# Designing a minibinder for Ferredoxin-6

The target is Ferredoxin-6: MAKITYIEHGGAEHVVEVANGLTVMEGARDNNIPGIEADCGGACACSTCHVYVDSAWVEKLPAMDGMEEDMLDFAFEPKPGQSRLTCQLRVSDALDGLVVRMPERQI

The starting minibinder: SKISLRELRYKVRRIARYKRADFRELRRLGKLSREYKERISYMMARFLVKDSVRRGLRRREAARVVYDIVEEIVINQ

A model of the two together, with the target as the first chain:
């Protein structure tokens, strides 16, 4: 389990516990958190599960692969170094306390 | 930031090749249907066109580039 904080663009915070093995995207979808659309359902065929990772966490996450990097170029207002696709972030105990911030919109 | 048709073609070809590899792996594992491959591929194409138009391209031109590449590299494989 990991406690993950999802912060909407307007500042509203959602703290949920997400089971290990799920993605950060699935944690948001399963808890009806607004701001992550995930139109492709996590198939990495869109960039609508985009978030900005809190600065305390950026260097603790696994590196992006080339698919995520290329898809992030099509995300809404990407911030190099902060932007991730949440369908590519698999939850483990190591992510307990993760904080992510949603962009203003996904497209 | 604006994107040119040349840049779009380059980026979409890279993305399509990645998706083709993903589908080849799913097929090897017995987890790929034709319906799923088409659904995901056209969702991706639609998404890429929408973003390209937001970044200054005309829809007709962006769609021609994106759909041609996705169909050539992903769908027809």
């Amino acid at each position: 389990m990991a406690k993950i904080t999802y912060i909407e663009h307007g500042g509203a915070e959602h703290v949920v516990e997400v089971a290990n093995g799920l993605t950060v995207m699935e944690g948001a979808r399963d808890n009806n958190i607004p701001g992550i659309e995930a139109d492709c359902g996590g198939a990495c065929a869109c960039s609508t599960c985009h978030v900005y990772v809190d600065s305390a966490w950026v260097e603790k996450l696994p590196a992006m692969d080339g698919m995520e990097e290329d898809m992030l170029d099509f995300a809404f207002e990407p911030k190099p170094g902060q932007s991730r696709l949440t369908c590519q972030l698999r939850v483990s105990d190591a992510l307990d306390g993760l904080v992510v911030r949603m962009p203003e919109r996904q497209i | 930031s604006k994107i040119s048709l040349r840049e779009l073609r380059y980026k979409v070809r890279r993305i399509a090749r990645y998706k083709r590899a993903d589908f080849r792996e799913l097929r090897r594992l017995g987890k790929l249907s034709r319906e799923y491959k088409e659904r995901i591929s056209y969702m991706m194409a639609r998404f890429l066109v929408k973003d390209s138009v937001r970044r200054g391209l005309r829809r007709r031109e962006a769609a021609r580039v994106v759909y041609d590449i996705v169909e050539e590299i992903v769908i027809n494989q």

Every structure and binding outcome here is computed, and none is measured.

## Target C40 and the aspartates D70 and D73

What happens when M43→V shortens a side chain on the binder's second helix?

Prediction: Computed affinity increases, and V43 enters the working design. Methionine and valine both rest against target C40, so the contacts do not explain the gain. Perhaps a compact, branched side chain fits this loop with less freedom to lose.

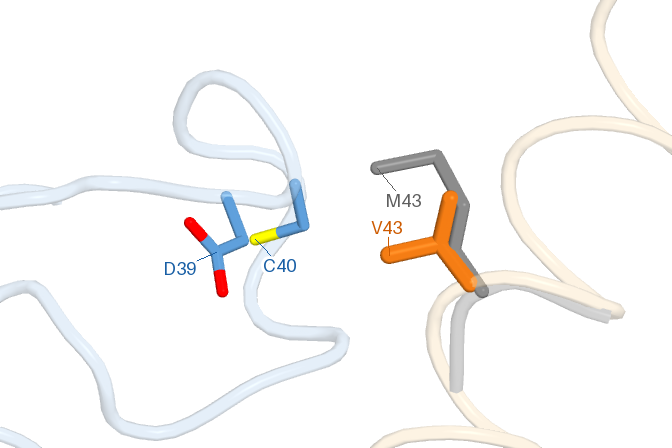
M43→V beside target D39 and C40, with the old side chain gray, the new one orange and target residues blue. Only one of the repeated predictions is pictured each time, with dashes for its possible hydrogen bonds; the description keeps to bonds found in a majority of the models.

How does R14→F, on the binder's first helix, fare?

Prediction: The calculation disfavors it, so R14 stays. Arginine forms a salt bridge with target D70, while phenylalanine only grazes that residue. The likely cost is the lost charge pairing.

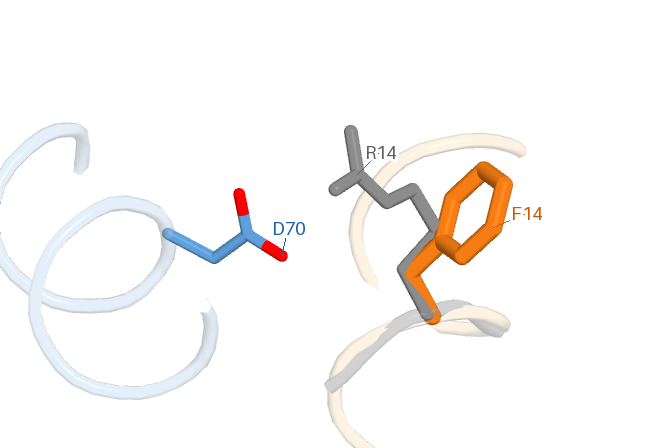
R14→F next to target D70.

What does R55→N do on the second helix?

Prediction: It is expected to diminish binding, and R55 is kept. Arginine pairs with the charge of target D73 and hydrogen bonds to its backbone. Asparagine makes no lasting contact, and binder K11 also stops packing against D73. Polarity without reach or charge seems insufficient here.

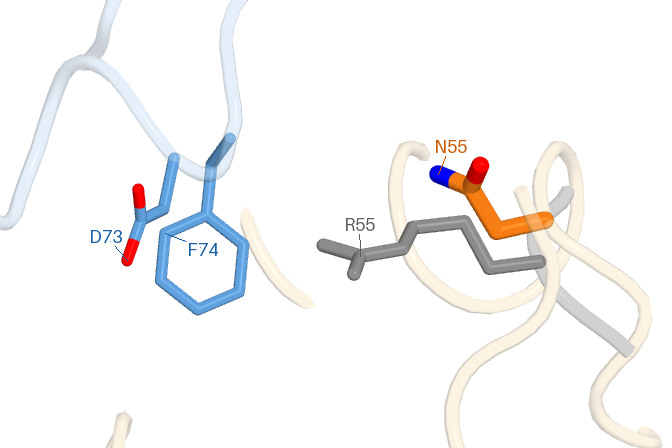
R55→N with target D73 and F74.

## The target's cysteine loop and C-terminus

Suppose F47→L replaces a ring on the second helix with an aliphatic side chain. What follows?

Prediction: Modelled affinity decreases sharply, and F47 remains. Phenylalanine lies against target C46, S47, T48, M71, F74 and I107. With leucine, the binder cannot be placed reliably, so there are no new contacts to compare. The broad ring may be what spans these separate stretches of the target.

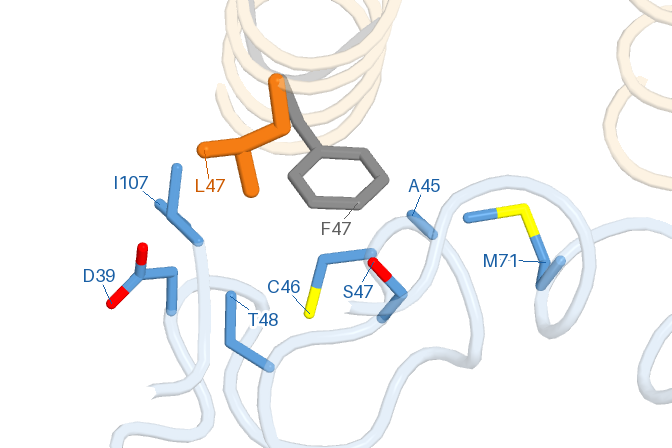
F47→L among target D39, A45, C46, S47, T48, M71 and I107.

And what of K19→W on the first helix?

Prediction: The calculation strongly disfavors this design, and lysine stays. K19 donates a hydrogen bond to the backbone of target A43, whereas the tryptophan design has no dependable binding geometry. A bulky, rigid ring may not fit where a flexible amine reaches the loop.

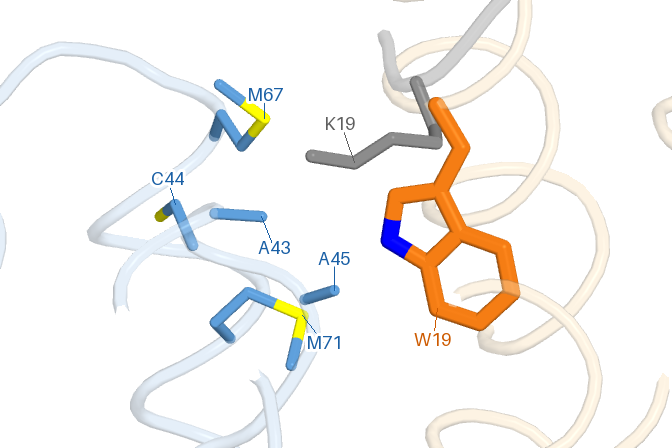
K19→W near target A43, C44, A45, M67 and M71.

What is the effect of trimming the second helix with K50→A?

Prediction: Computed affinity is essentially unchanged, and the working design keeps K50. Lysine leans on target I107, which alanine only brushes. Binder K11 also loses its packing with target D73, binder I15 its packing with target M67, and binder R55 its salt bridge to D73. The contacts leave open why these losses cost so little.

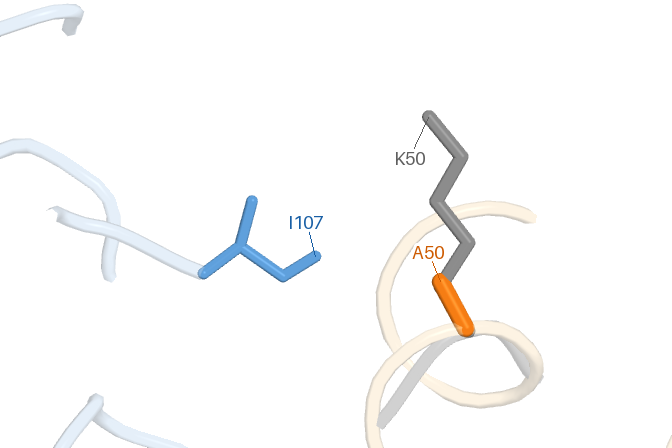
K50→A beside target I107.

## The target's surface from G66 to F76

How does the design respond to Y18→R on the first helix?

Prediction: The edit is predicted to boost binding greatly, and R18 joins the working design. Arginine keeps tyrosine's packing against target G66 and M67 and adds a salt bridge to D70. Binder K19 gains contact with M67, while binder R55 loses its salt bridge to target D73. Arginine probably suits this spot because its long stem packs while its tip pairs with the acid.

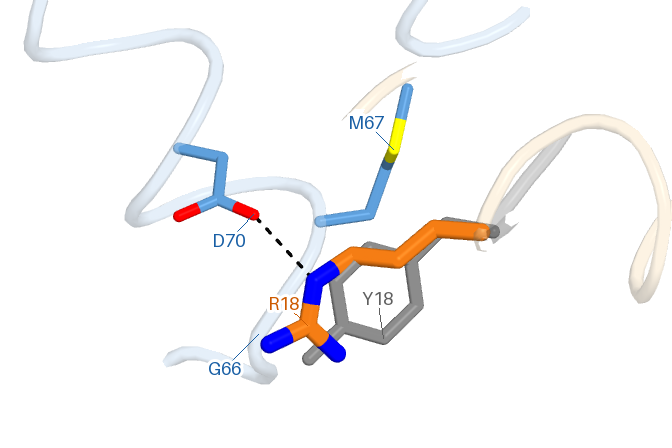
Y18→R with target G66, M67 and D70.

What if F47→H puts a different ring on the second helix?

Prediction: Expected affinity decreases steeply, so F47 is retained. The binder adopts another pose, in which histidine hydrogen bonds to the backbone of target C44 and touches C44, A45, M67 and M71. Of phenylalanine's partners, only M71 remains. A smaller, polar ring appears unable to fill the same role.

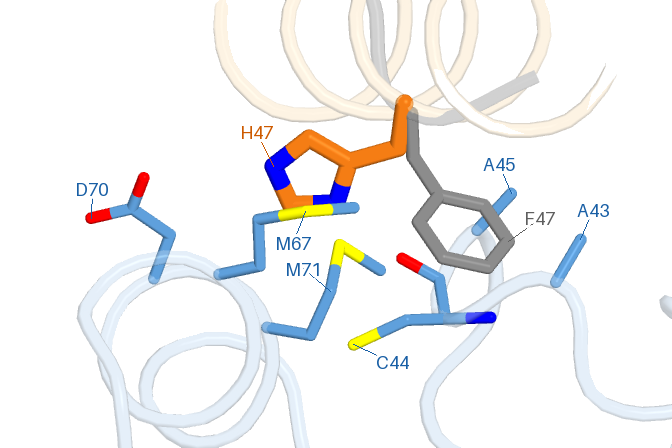
F47→H, with the old binder laid onto the new pose, near target A43, C44, A45, M67, D70 and M71.

Where does D51→S, a turn farther along that helix, take the design?

Prediction: Modelled affinity increases greatly, and S51 is carried forward. Both residues touch target F74, but serine also hydrogen bonds to its backbone. Binder I3 now meets target F74, binder V43 reaches target D39, and binder R54 hydrogen bonds to the backbone of target A75. The new bonds may explain the gain, along with removing a negative charge near an acidic surface.

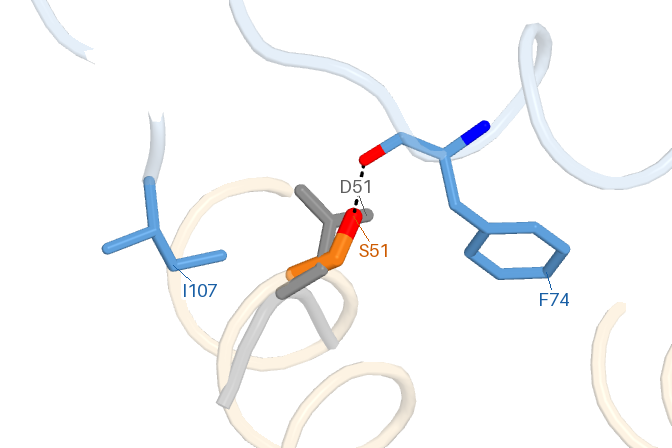
D51→S with target F74 and I107.

Back on the first helix, what comes of R18→F?

Prediction: It is disfavored by the calculation, and R18 stays. Phenylalanine still covers target G66 and M67 but cannot form the salt bridge with D70. Binder R14 stops packing against D70, although binder I15 gains contact with M67. Nonpolar contact apparently does not replace the charge pair.

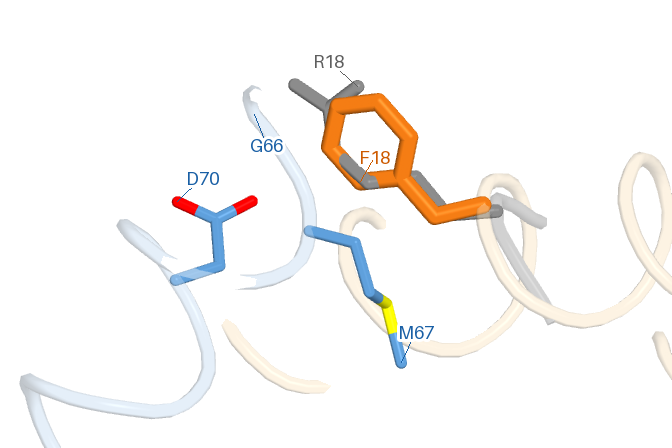
R18→F beside target G66, M67 and D70.

## Along the binder's first helix

What does exchanging basic residues with R28→K do?

Prediction: Computed binding stays about level, and R28 is left in place. Neither side chain holds a contact with the target, and the charge is conserved, which plausibly accounts for the result.

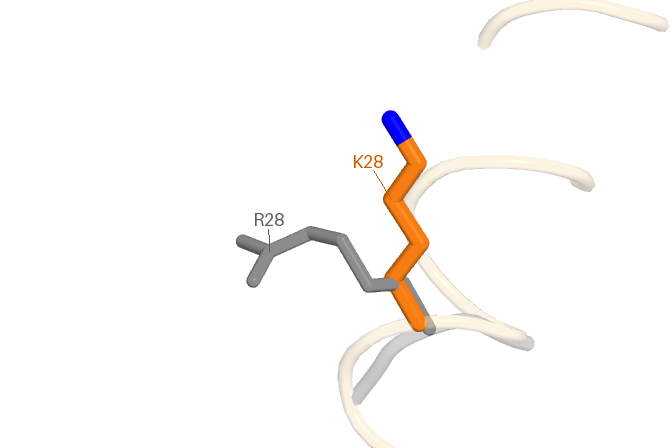
R28→K, with no target residue close enough to draw.

How does R18→Y, restoring the starting residue, fare now that S51 is present?

Prediction: The reversal is expected to diminish binding, so arginine remains. Tyrosine preserves packing with target G66 and M67 but gives up the D70 salt bridge. Target M67 gains contact with binder I15 and loses it with binder K19. As with phenylalanine, the result suggests that charge sets arginine apart here.

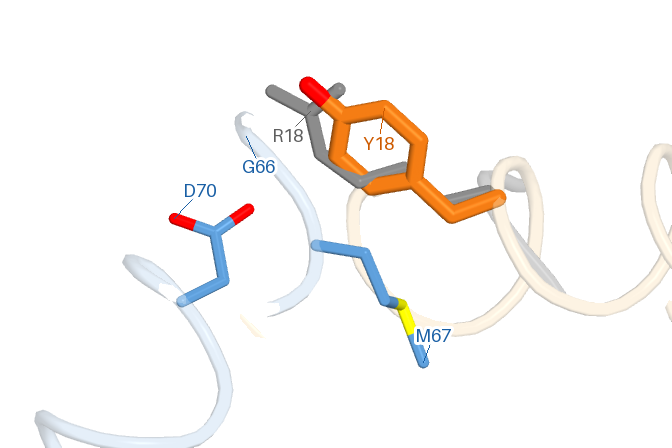
R18→Y against target G66, M67 and D70.

## The contact face of the binder's second helix

What happens with M44→I, one hydrophobic residue for another?

Prediction: Calculated affinity decreases, and M44 is kept. Both side chains sit against target A45, so the contacts offer no explanation. Methionine's flexible, unbranched chain may follow the loop more closely.

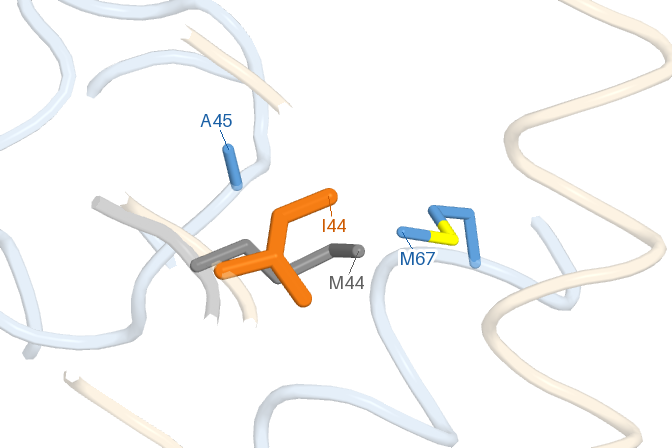
M44→I near target A45 and M67.

And if I40→S places a small polar residue one turn earlier?

Prediction: The calculation disfavors it, leaving I40 in the working design. Isoleucine nestles against target A43, while serine only skims A43 and A45. Binder I15 gains contact with target M67, but this seemingly does not offset the lost hydrophobic packing.

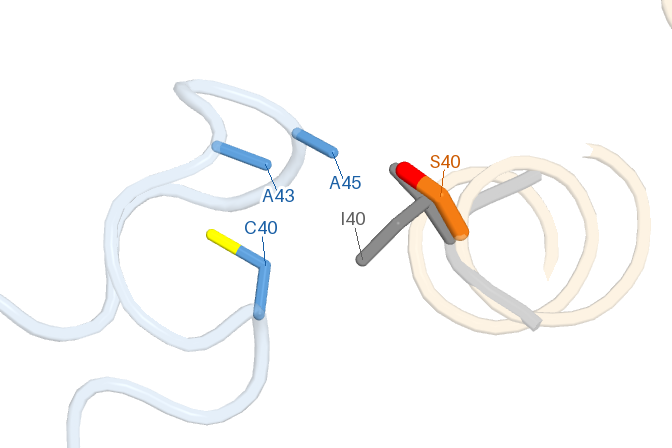
I40→S with target C40, A43 and A45.

What does the extra carbon of V43→I do?

Prediction: Modelled affinity hardly moves, and valine stays. Valine touches target D39 and C40, and isoleucine touches only C40. Both branch close to the backbone, which fits the idea that this shape suits the site better than methionine's.

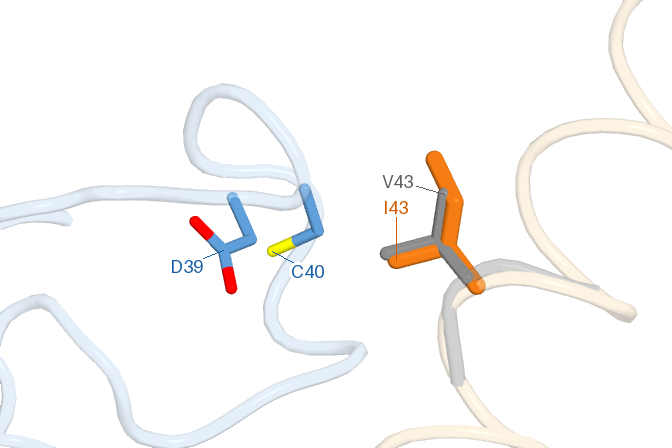
V43→I beside target D39 and C40.

How does K50→A behave with R18 and S51 in the binder?

Prediction: The calculation again finds little difference, and K50 remains. This time alanine maintains the packing against target I107 that lysine provides. Lysine's charge and length appear dispensable in both settings.

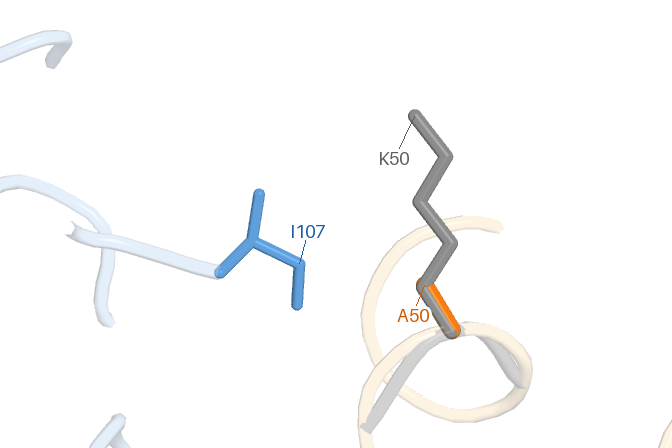
K50→A next to target I107.

What results when F47→S exchanges the ring for a hydroxyl?

Prediction: The edit is predicted to diminish binding, and F47 is kept. Serine retains contact with target C46 but loses S47, T48, M71, F74 and I107, presumably because it is too small to span them. The drop is milder than with leucine or histidine. The contacts do not say why, and those edits were made on earlier working designs.

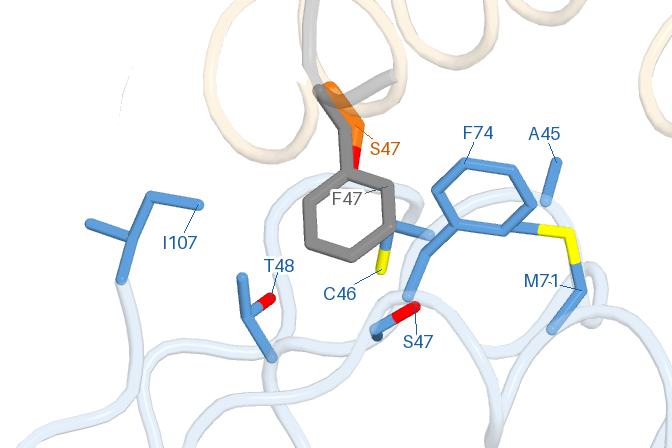
F47→S among target A45, C46, S47, T48, M71, F74 and I107.

## The whole interface

The best design overall carries M43→V, Y18→R and D51→S. Its predicted binding is far better than that of the starting design, and its interface is modelled with confidence.

Its sequence: SKISLRELRYKVRRIARRKRADFRELRRLGKLSREYKERISYVMARFLVKSSVRRGLRRREAARVVYDIVEEIVINQ

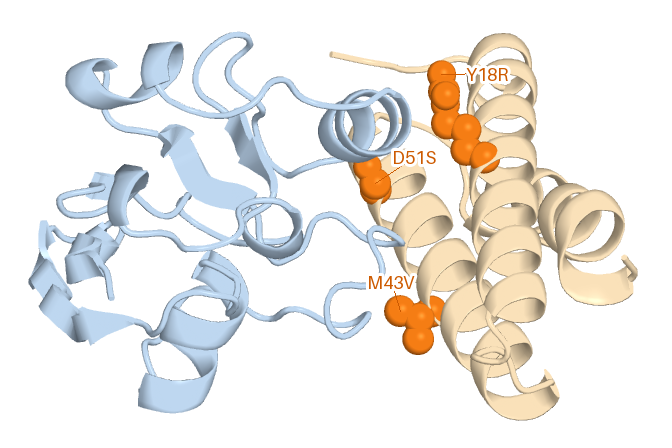
The final complex, with the target pale blue, the binder pale orange and the side chains changed by M43→V, Y18→R and D51→S as orange spheres.

What, then, does Ferredoxin-6 want from a binder? At the center, the predictions favor a broad, nonpolar aromatic side chain at binder position 47, linking the target's cysteine loop to its M71, F74 and I107. Leucine, histidine and serine all fall short of phenylalanine. Binder I3, L8, I15 and L48 add hydrophobic contact around target F74, though no edit tests them.

Facing the target's acids, the predictions favor long, positive side chains: binder R14 and R18 for target D70, and binder R55 for target D73. They also favor donors that reach the target's backbone, with a flexible lysine at binder position 19 for A43 and a small, neutral serine at 51 for F74.

Along the cysteine loop, the preferred hydrophobic shape depends on the binder position: isoleucine at 40, branched valine or isoleucine at 43, and unbranched methionine at 44. Binder positions 28 and 50 tolerate the edits tried.

The calculations argue against aromatic rings at binder positions 14, 18 and 19, an acid at 51, short polar residues at 40 and 55, and giving up the phenyl ring at 47.